Scientist: The target is a nucleic acid-binding protein, possibly just one domain of it, and the binder is a 66-residue minibinder.

Target: MSDLKVVSNAGPLISLSSINQLNLLKLLFGTVFIPQAVYREVVILGDNRPGQTEVLKADWIRQLNVGSTAMSRLMLDKLDEGESESIVLASDLNADYIILDEKLARRKAKRIGLSVVGTLGIFLMAKKADHIQDVASLLADLEKTPFRMDNRIRLKILEKAGE

Starting binder: MSRREFFEAFREFLDPFQDALDAAEDGEDIEAFFRALDAASPFFDRYFRAHRRRRRRRDDDDDDDD

Predicted structure:
Amino acid sequence: MSDLKVVSNAGPLISLSSINQLNLLKLLFGTVFIPQAVYREVVILGDNRPGQTEVLKADWIRQLNVGSTAMSRLMLDKLDEGESESIVLASDLNADYIILDEKLARRKAKRIGLSVVGTLGIFLMAKKADHIQDVASLLADLEKTPFRMDNRIRLKILEKAGE
Amino acid sequence: MSRREFFEAFREFLDPFQDALDAAEDGEDIEAFFRALDAASPFFDRYFRAHRRRRRRRDDDDDDDD
């Protein structure tokens, strides 16, 4: 009853790993599930990029395979394989959250009733749960990666974090 | 508050927050979404402030004039 079911796409794992904060997902959720396509992208094909070592060593990140690929393709046209499989897996698990950062993937997940959180929402969750003290520092670190955010969103996050 | 209760309460905040993210990516006027965010979760905002105040009082720190 108390355990959450959370599925993540590759992007949030990579972004959090890039700033050495993948552990926030363990602190918030305990166990996180990923589909095979996400494991393949981050670990198998990771080519020493952020996330490869971190996800490989994270025993609290568990891979589950999704069933029919036809269902994934039909529902989720225009999404990459990791996004498609993550949404299908989250639906199959009746997940409490799916972690997605890409707009189209977020919109499709919300249309089928999934609760979506992104990397920026993870920072707010972690602050409100007292796992971190300084969201501003994490946003600054994130800006050094390929992750991009609107400055007005950045300011609203800091306002809601009380910073 | 239980872990599940925390995440259920946070979901109410996250839904309008994700709408604001989408609006920003679309180049839309996000101020209406920020107003909706502020209006939709006043209880949730007070809950988080009260939680912070309890931590501050344990640390014997400043008064907070929210």
């Amino acid at each position: 009853m108390s355990d959450l079911k959370v599925v993540s796409n590759a992007g949030p794992l990579i972004s959090l790993s890039s700033i050495n904060q993948l552990n926030l997902l363990k602190l918030l959720f305990g166990t996180v599930f990923i589909p095979q396509a996400v494991y393949r992208e981050v670990v198998i094909l990771g080519d020493n990029r952020p996330g490869q070592t971190e996800v490989l060593k994270a025993d609290w990140i568990r891979q589950l395979n999704v069933g029919s690929t036809a269902m994934s393709r039909l529902m989720l046209d225009k999404l990459d394989e990791g996004e498609s499989e993550s949404i299908v897996l989250a639906s199959d698990l009746n997940a409490d959250y799916i972690i997605l950062d890409e707009k189209l993937a977020r919109r499709k997940a919300k249309r089928i009733g999934l609760s979506v959180v992104g990397t920026l929402g993870i920072f707010l969750m972690a602050k409100k749960a007292d796992h971190i003290q300084d969201v501003a520092s994490l946003l600054a670190d994130l800006e050094k990666t390929p992750f991009r955010m609107d400055n007005r969103i950045r300011l609203k996050i800091l306002e809601k974090a009380g910073e | 508050m239980s872990r599940r209760e925390f995440f259920e309460a946070f979901r109410e905040f996250l839904d309008p927050f994700q709408d604001a993210l989408d609006a920003a990516e679309d180049g839309e006027d996000i101020e209406a979404f920020f107003r909706a965010l502020d209006a939709a979760s006043p209880f949730f905002d007070r809950y988080f402030r009260a939680h912070r105040r309890r931590r501050r009082r344990r640390d014997d720190d400043d008064d907070d004039d929210d």

What is the site like?

Colleague: It is mostly helical. Hydrophobic target residues such as Y97, L124, M125, I153 and I157 lie among basic ones, including K103, R106, K128, K156 and K160. The structures and all effects on binding are computed, not measured.

Scientist: Taking the best design so far as the reference, is the R3D+R4E mutant a downgrade?

Colleague: Yes, a large predicted downgrade, with no reliable pose. In the reference, binder R3 hydrogen-bonds to the backbone of target L28 and F29, and binder R4 forms a salt bridge with target D96. Reversing both charges probably disrupts this end of helix 1.

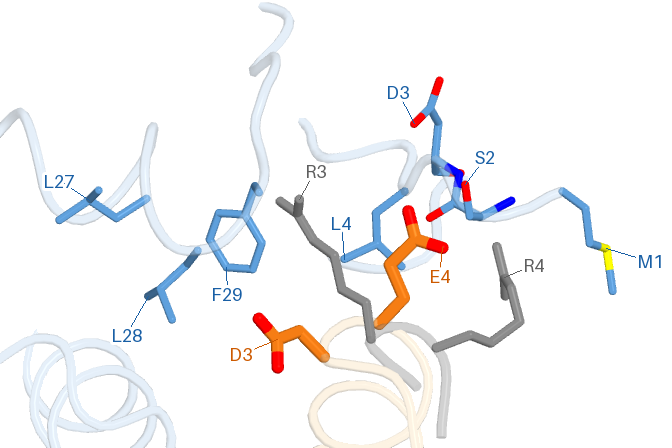
R3D+R4E is overlaid on the reference pose near target L4, L28 and F29, with old side chains gray, new ones orange and target residues blue. Each close-up shows one of several predicted models, with close polar atoms joined by dashes; the text goes by what most predictions agree on, which may be fewer bonds.

Scientist: Does F13Y+E25D bind more tightly or more loosely?

Colleague: Far more loosely, by prediction, and its placement is uncertain. Binder F13 rests against target L124 and K160, where an added hydroxyl may fit poorly. Binder E25 pairs with target R106, which a shorter aspartate may struggle to reach. Either could be responsible.

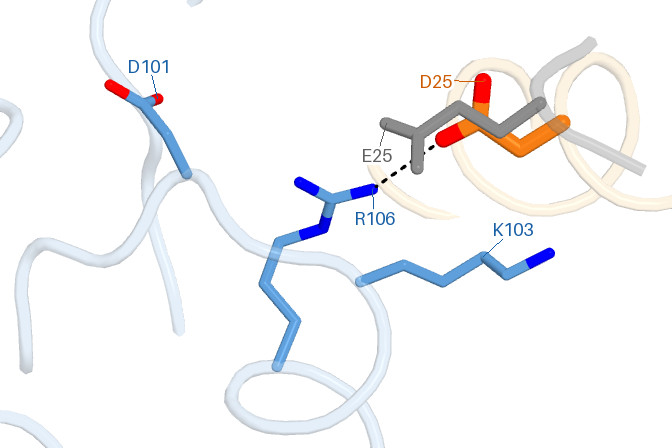
E25D is shown with target D101, K103 and R106.

Scientist: How does affinity change with F7A+Q18N+L21I?

Colleague: Predicted affinity rises, and this becomes the reference. Binder A7 gives up the ring's packing on target L28, F29 and M125 but stays against Y97. Binder Q18 only grazed the target, whereas N18 packs on R106 and hydrogen-bonds to the V116 backbone. Binder I21 keeps leucine's contact with target I153. The new hydrogen bond may help, but no mutation is isolated.

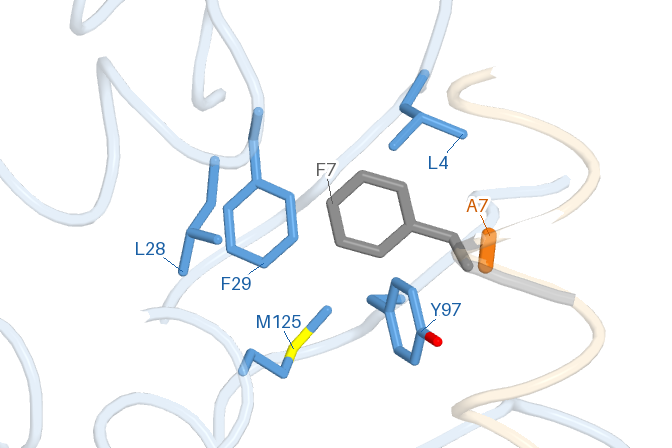
F7A is shown with target L4, L28, F29, Y97 and M125.

Scientist: Should F17L+F48L count as a downgrade?

Colleague: No, it is a predicted upgrade, and both mutations carry forward. Binder F17 touched target L120, I153 and I157, while L17 keeps only I157. In binder helix 3, L48 lies against target K128 as the ring did. The contacts don't explain the gain.

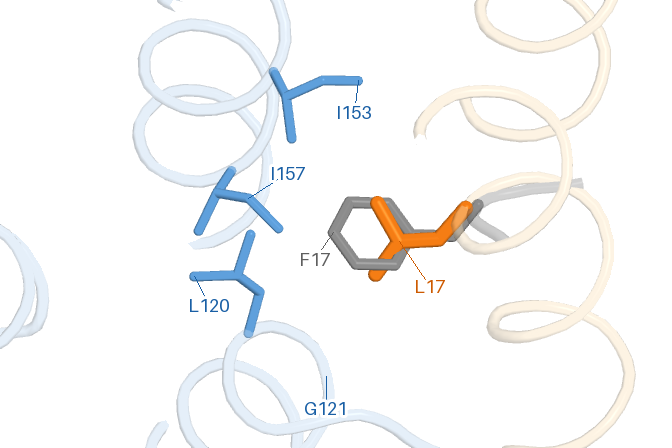
F17L is shown with target L120, G121, I153 and I157.

Scientist: Is binding tighter or looser with F10H+D26L?

Colleague: Much looser in the prediction, with no dependable pose. Histidine brings polarity where binder F10 met the hydrophobic target L124 and M125. Leucine removes binder D26's salt bridge to target K103. Both are plausible mismatches.

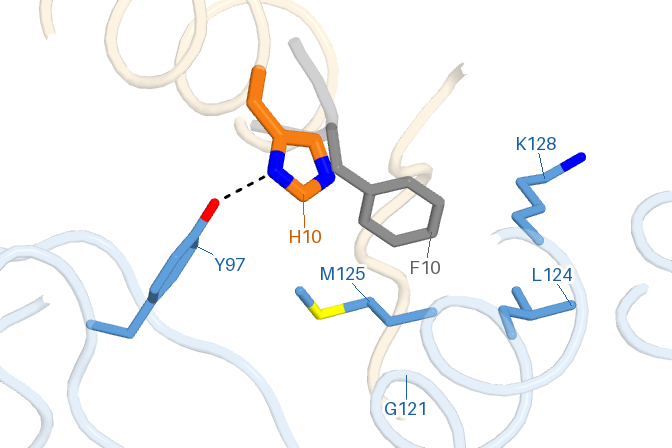
F10H is shown with target Y97, L124, M125 and K128.

Scientist: Describe the effect of A7V+F13L+N18D.

Colleague: Predicted affinity falls sharply, and the binder has no clear placement. Binder A7 sits close to target Y97, where branched valine may be awkward. Binder L13 offers target L124 less surface than phenylalanine. Binder D18 lacks the amide that probably donated the hydrogen bond to target V116.

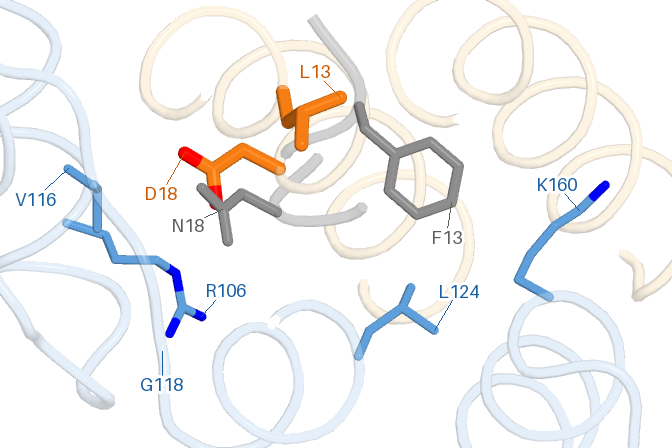
N18D+F13L is overlaid on the reference pose near target R106, V116, L124 and K160.

Scientist: Is R4H+A24K a step down?

Colleague: Yes, a predicted step down. Binder H4 makes no lasting contact, losing arginine's salt bridge with target D96. Binder K24 still touches target D150, but loses alanine's packing on I153 and brings positive charge near R152. Both changes plausibly worsen the charge match.

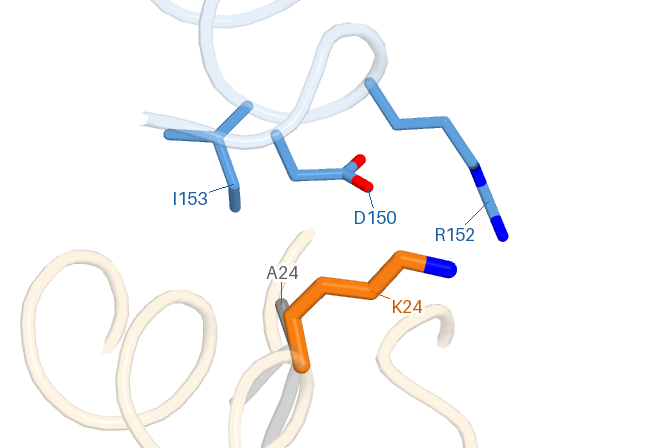
A24K is shown with target D150, R152 and I153.

Scientist: Does L37V+D38Q tighten or loosen binding?

Colleague: It is predicted to loosen it greatly. In binder helix 2, L37 packed on target K156 and K160, but V37 reaches only K160. Binder D38 formed salt bridges with both lysines, while Q38 just hydrogen-bonds to K160. Losing that attraction may outweigh any relief from repulsion by target E159.

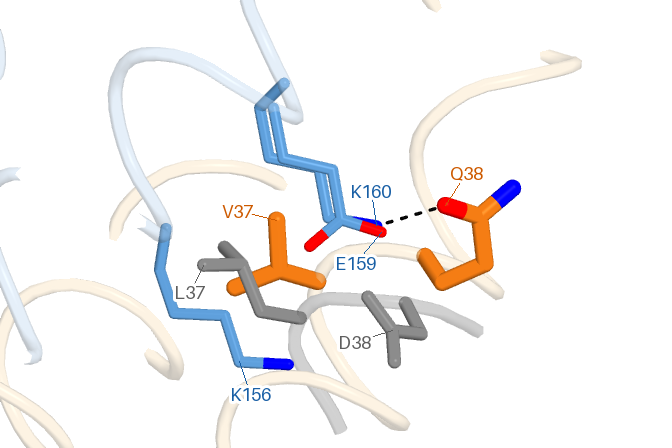
L37V+D38Q is shown with target K156, E159 and K160.

Scientist: What happens to affinity with F10M+P16A?

Colleague: Predicted affinity goes up, making this the reference. Binder M10 keeps the ring's contact with target M125 but not L124, and binder L14 now also reaches M125. Binder position 16 makes no steady contact either way, though replacing proline may stabilize helix 1. That, or methionine's flexible hydrophobic chain, could explain the gain.

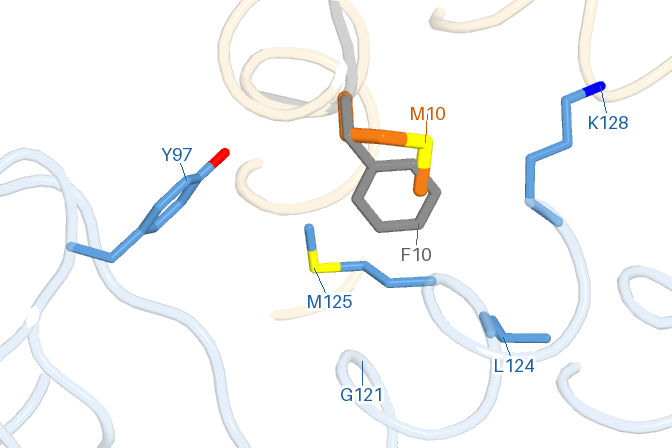
F10M is shown with target Y97, L124, M125 and K128.

Scientist: Would F6I+A20V be a downgrade?

Colleague: Yes, a large one by prediction. Binder F6 packed on target M125, K128 and A129, and I6 loses all of that. Binder V20 presses on target I153, which alanine only brushed. The pose shifts, and binder R3 leaves target L27 and F29. The missing ring or the added bulk could drive the movement.

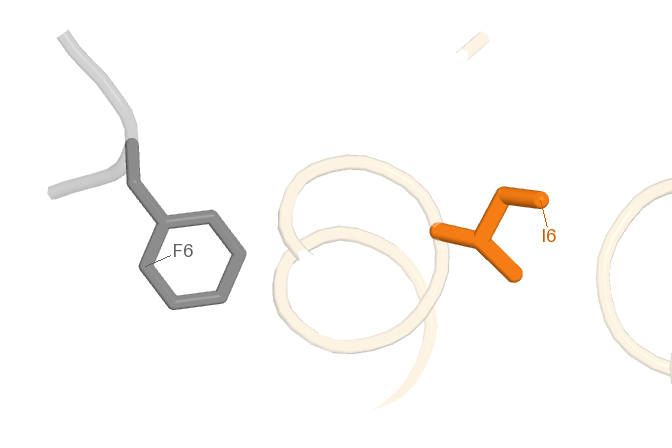
F6I is shown with the old binder overlaid on the new pose and no target residue near enough to draw.

Scientist: Does E12G+D19R bind more tightly or more loosely?

Colleague: Neither; it is predicted to bind about as well, so the reference stays. Binder position 12 has no steady contact before or after. Binder R19 turns aspartate's salt bridge with target K110 into a like-charge encounter, but binder D15 pairs with K110 instead, perhaps compensating.

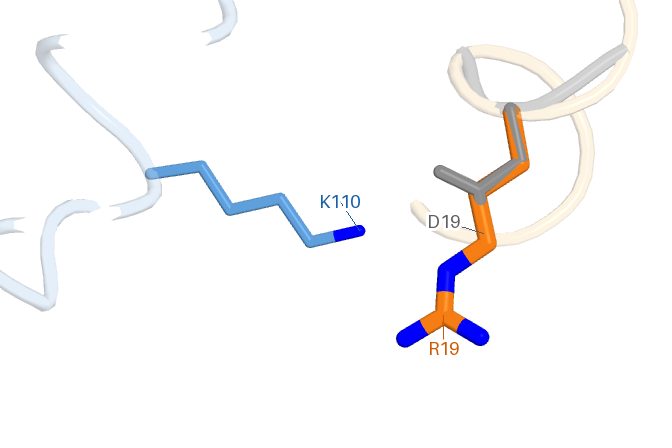
D19R is shown with target K110.

Scientist: Describe the change from D22Y+A24L.

Colleague: Predicted affinity drops steeply, leaving no trustworthy pose. Tyrosine removes binder D22's salt bridge with target R106 and adds bulk near K103. Leucine may also crowd the spot where binder A24 meets target D150 and I153.

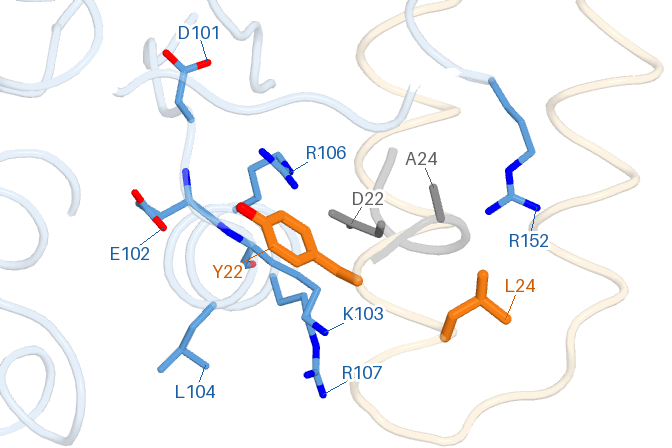
D22Y+A24L is overlaid on the reference pose near target K103, R106, R107 and R152.

Scientist: Does R4F+R55Y rank as a downgrade?

Colleague: Yes, a predicted downgrade. Binder F4 loses arginine's links to target D3, L4 and D96, and neighboring binder R3 lets go of target L27 and F29. Binder position 55 has no steady contact in either form, so R4F is the likelier cause.

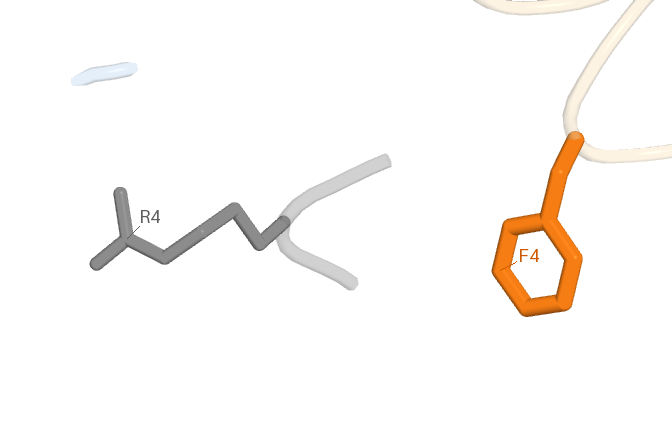
R4F is shown with the old binder overlaid on the new pose and no target residue within drawing range.

Scientist: Is L17R+R52N a tighter or looser binder?

Colleague: Far looser, the prediction says, and no pose is convincing. Binder L17 packs on target I157, so arginine would put a charge in a hydrophobic patch near target K160. That seems the main problem, since binder R52 had no lasting contact to lose.

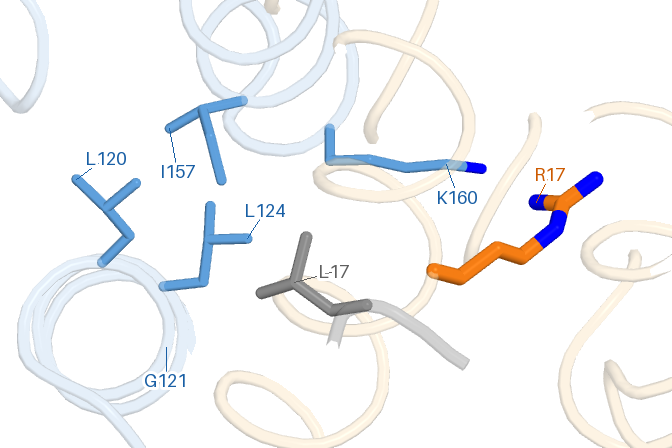
L17R is overlaid on the reference pose near target L120, L124, I157 and K160.

Scientist: How does affinity respond to A24V+F33A+D61P?

Colleague: Predicted affinity holds steady, and the reference is kept. Binder V24 touches target D150 and I153 as alanine did, suggesting room for a little more bulk. Binder positions 33, in helix 2, and 61, in the tail, have no steady target contact before or after.

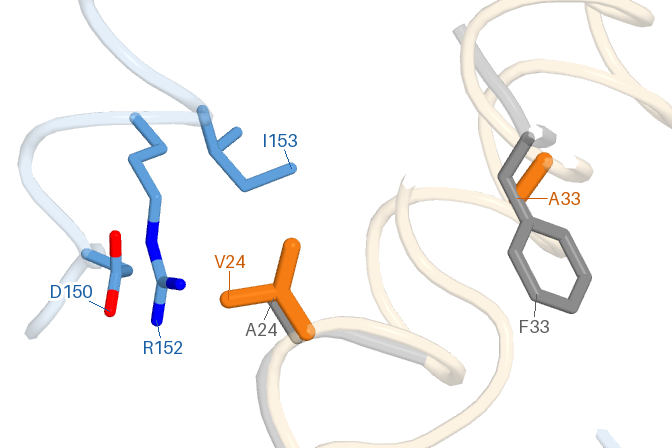
A24V+F33A is shown with target D150, R152 and I153.

Scientist: Is R3L+L48F a downgrade?

Colleague: Yes, it is predicted to be. Binder L3 loses arginine's packing on target L4, L28 and F29 and its hydrogen bond to the L27 backbone. Binder L48 had drifted out of contact, and the restored F48 meets target M125, K128 and A129. However, binder F6 loses target K128 and A129, so the rings may compete.

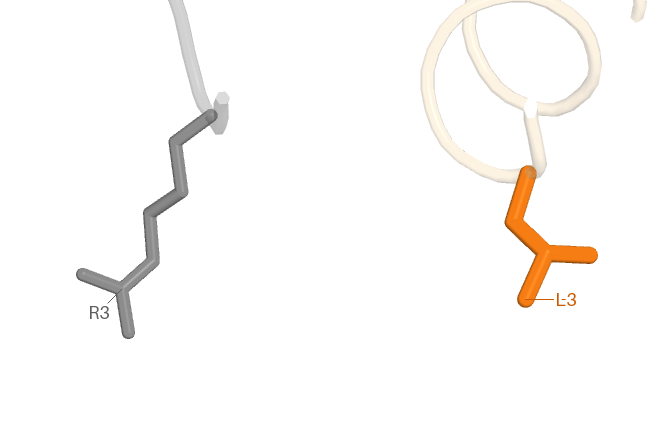
R3L is shown with the old binder overlaid on the new pose and no target residue close enough to appear.

Scientist: Does D22N+L37F+D38I bind more tightly or more loosely?

Colleague: Much more loosely in the prediction, with no settled pose. The mutant removes the charges that paired binder D22 with target R106 and binder D38 with target K156 and K160. Binder F37 may also crowd target K156, where leucine fitted.

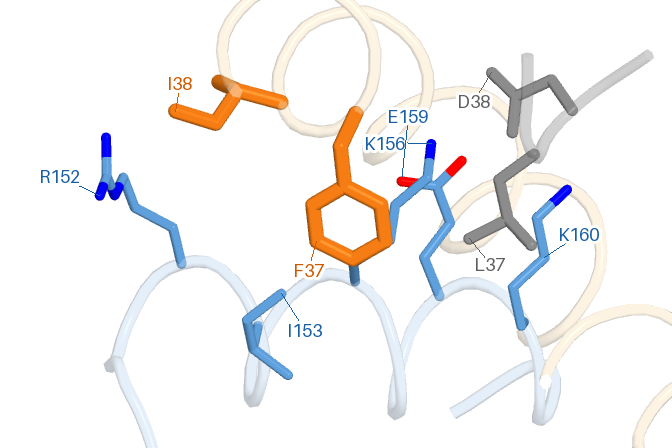
L37F+D38I is overlaid on the reference pose near target I153, K156, E159 and K160.

Scientist: Which design is best overall?

Colleague: The one carrying F7A+F10M+P16A+F17L+Q18N+L21I+F48L. It is predicted to bind far better than the start, with a confidently modelled interface.

Final binder: MSRREFAEAMREFLDALNDAIDAAEDGEDIEAFFRALDAASPFFDRYLRAHRRRRRRRDDDDDDDD

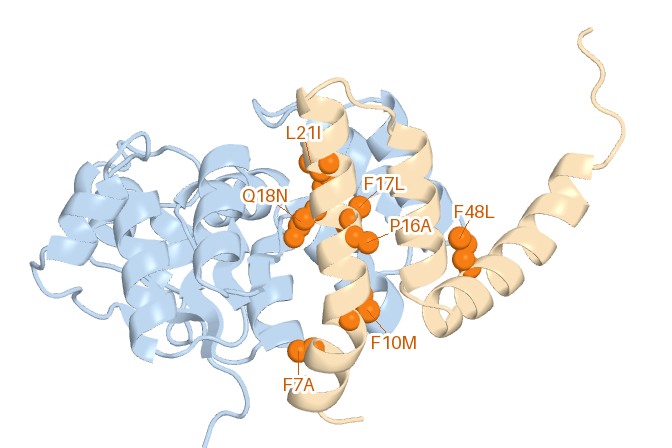
The final complex shows the target in pale blue, the binder in pale orange and side chains that differ from the start as orange spheres.

Scientist: What does this target want from a binder?

Colleague: Mutations came in groups, so individual roles are inferred. The predictions favor a hydrophobic face on binder helix 1: F6, M10, F13 and L14 around target L124 and M125, with L17 and I21 against target I157 and I153. Larger is not always better, since small A7 suits target Y97, and alanine or valine suffices at binder position 24.

Around that face, they favor binder R3 near target L27 to F29, binder R4 by target D96 and binder N18 against the target V116 backbone. Binder D22, E25 and D26 complement target K103 and R106, while binder L37 and D38 suit target K156, with D38 also reaching K160. Binder D19 appears replaceable.

The predictions argue against replacing those arginines, removing the binder's acids at 22, 26 or 38, putting polar or charged side chains on the hydrophobic face, and placing long ones at binder position 24.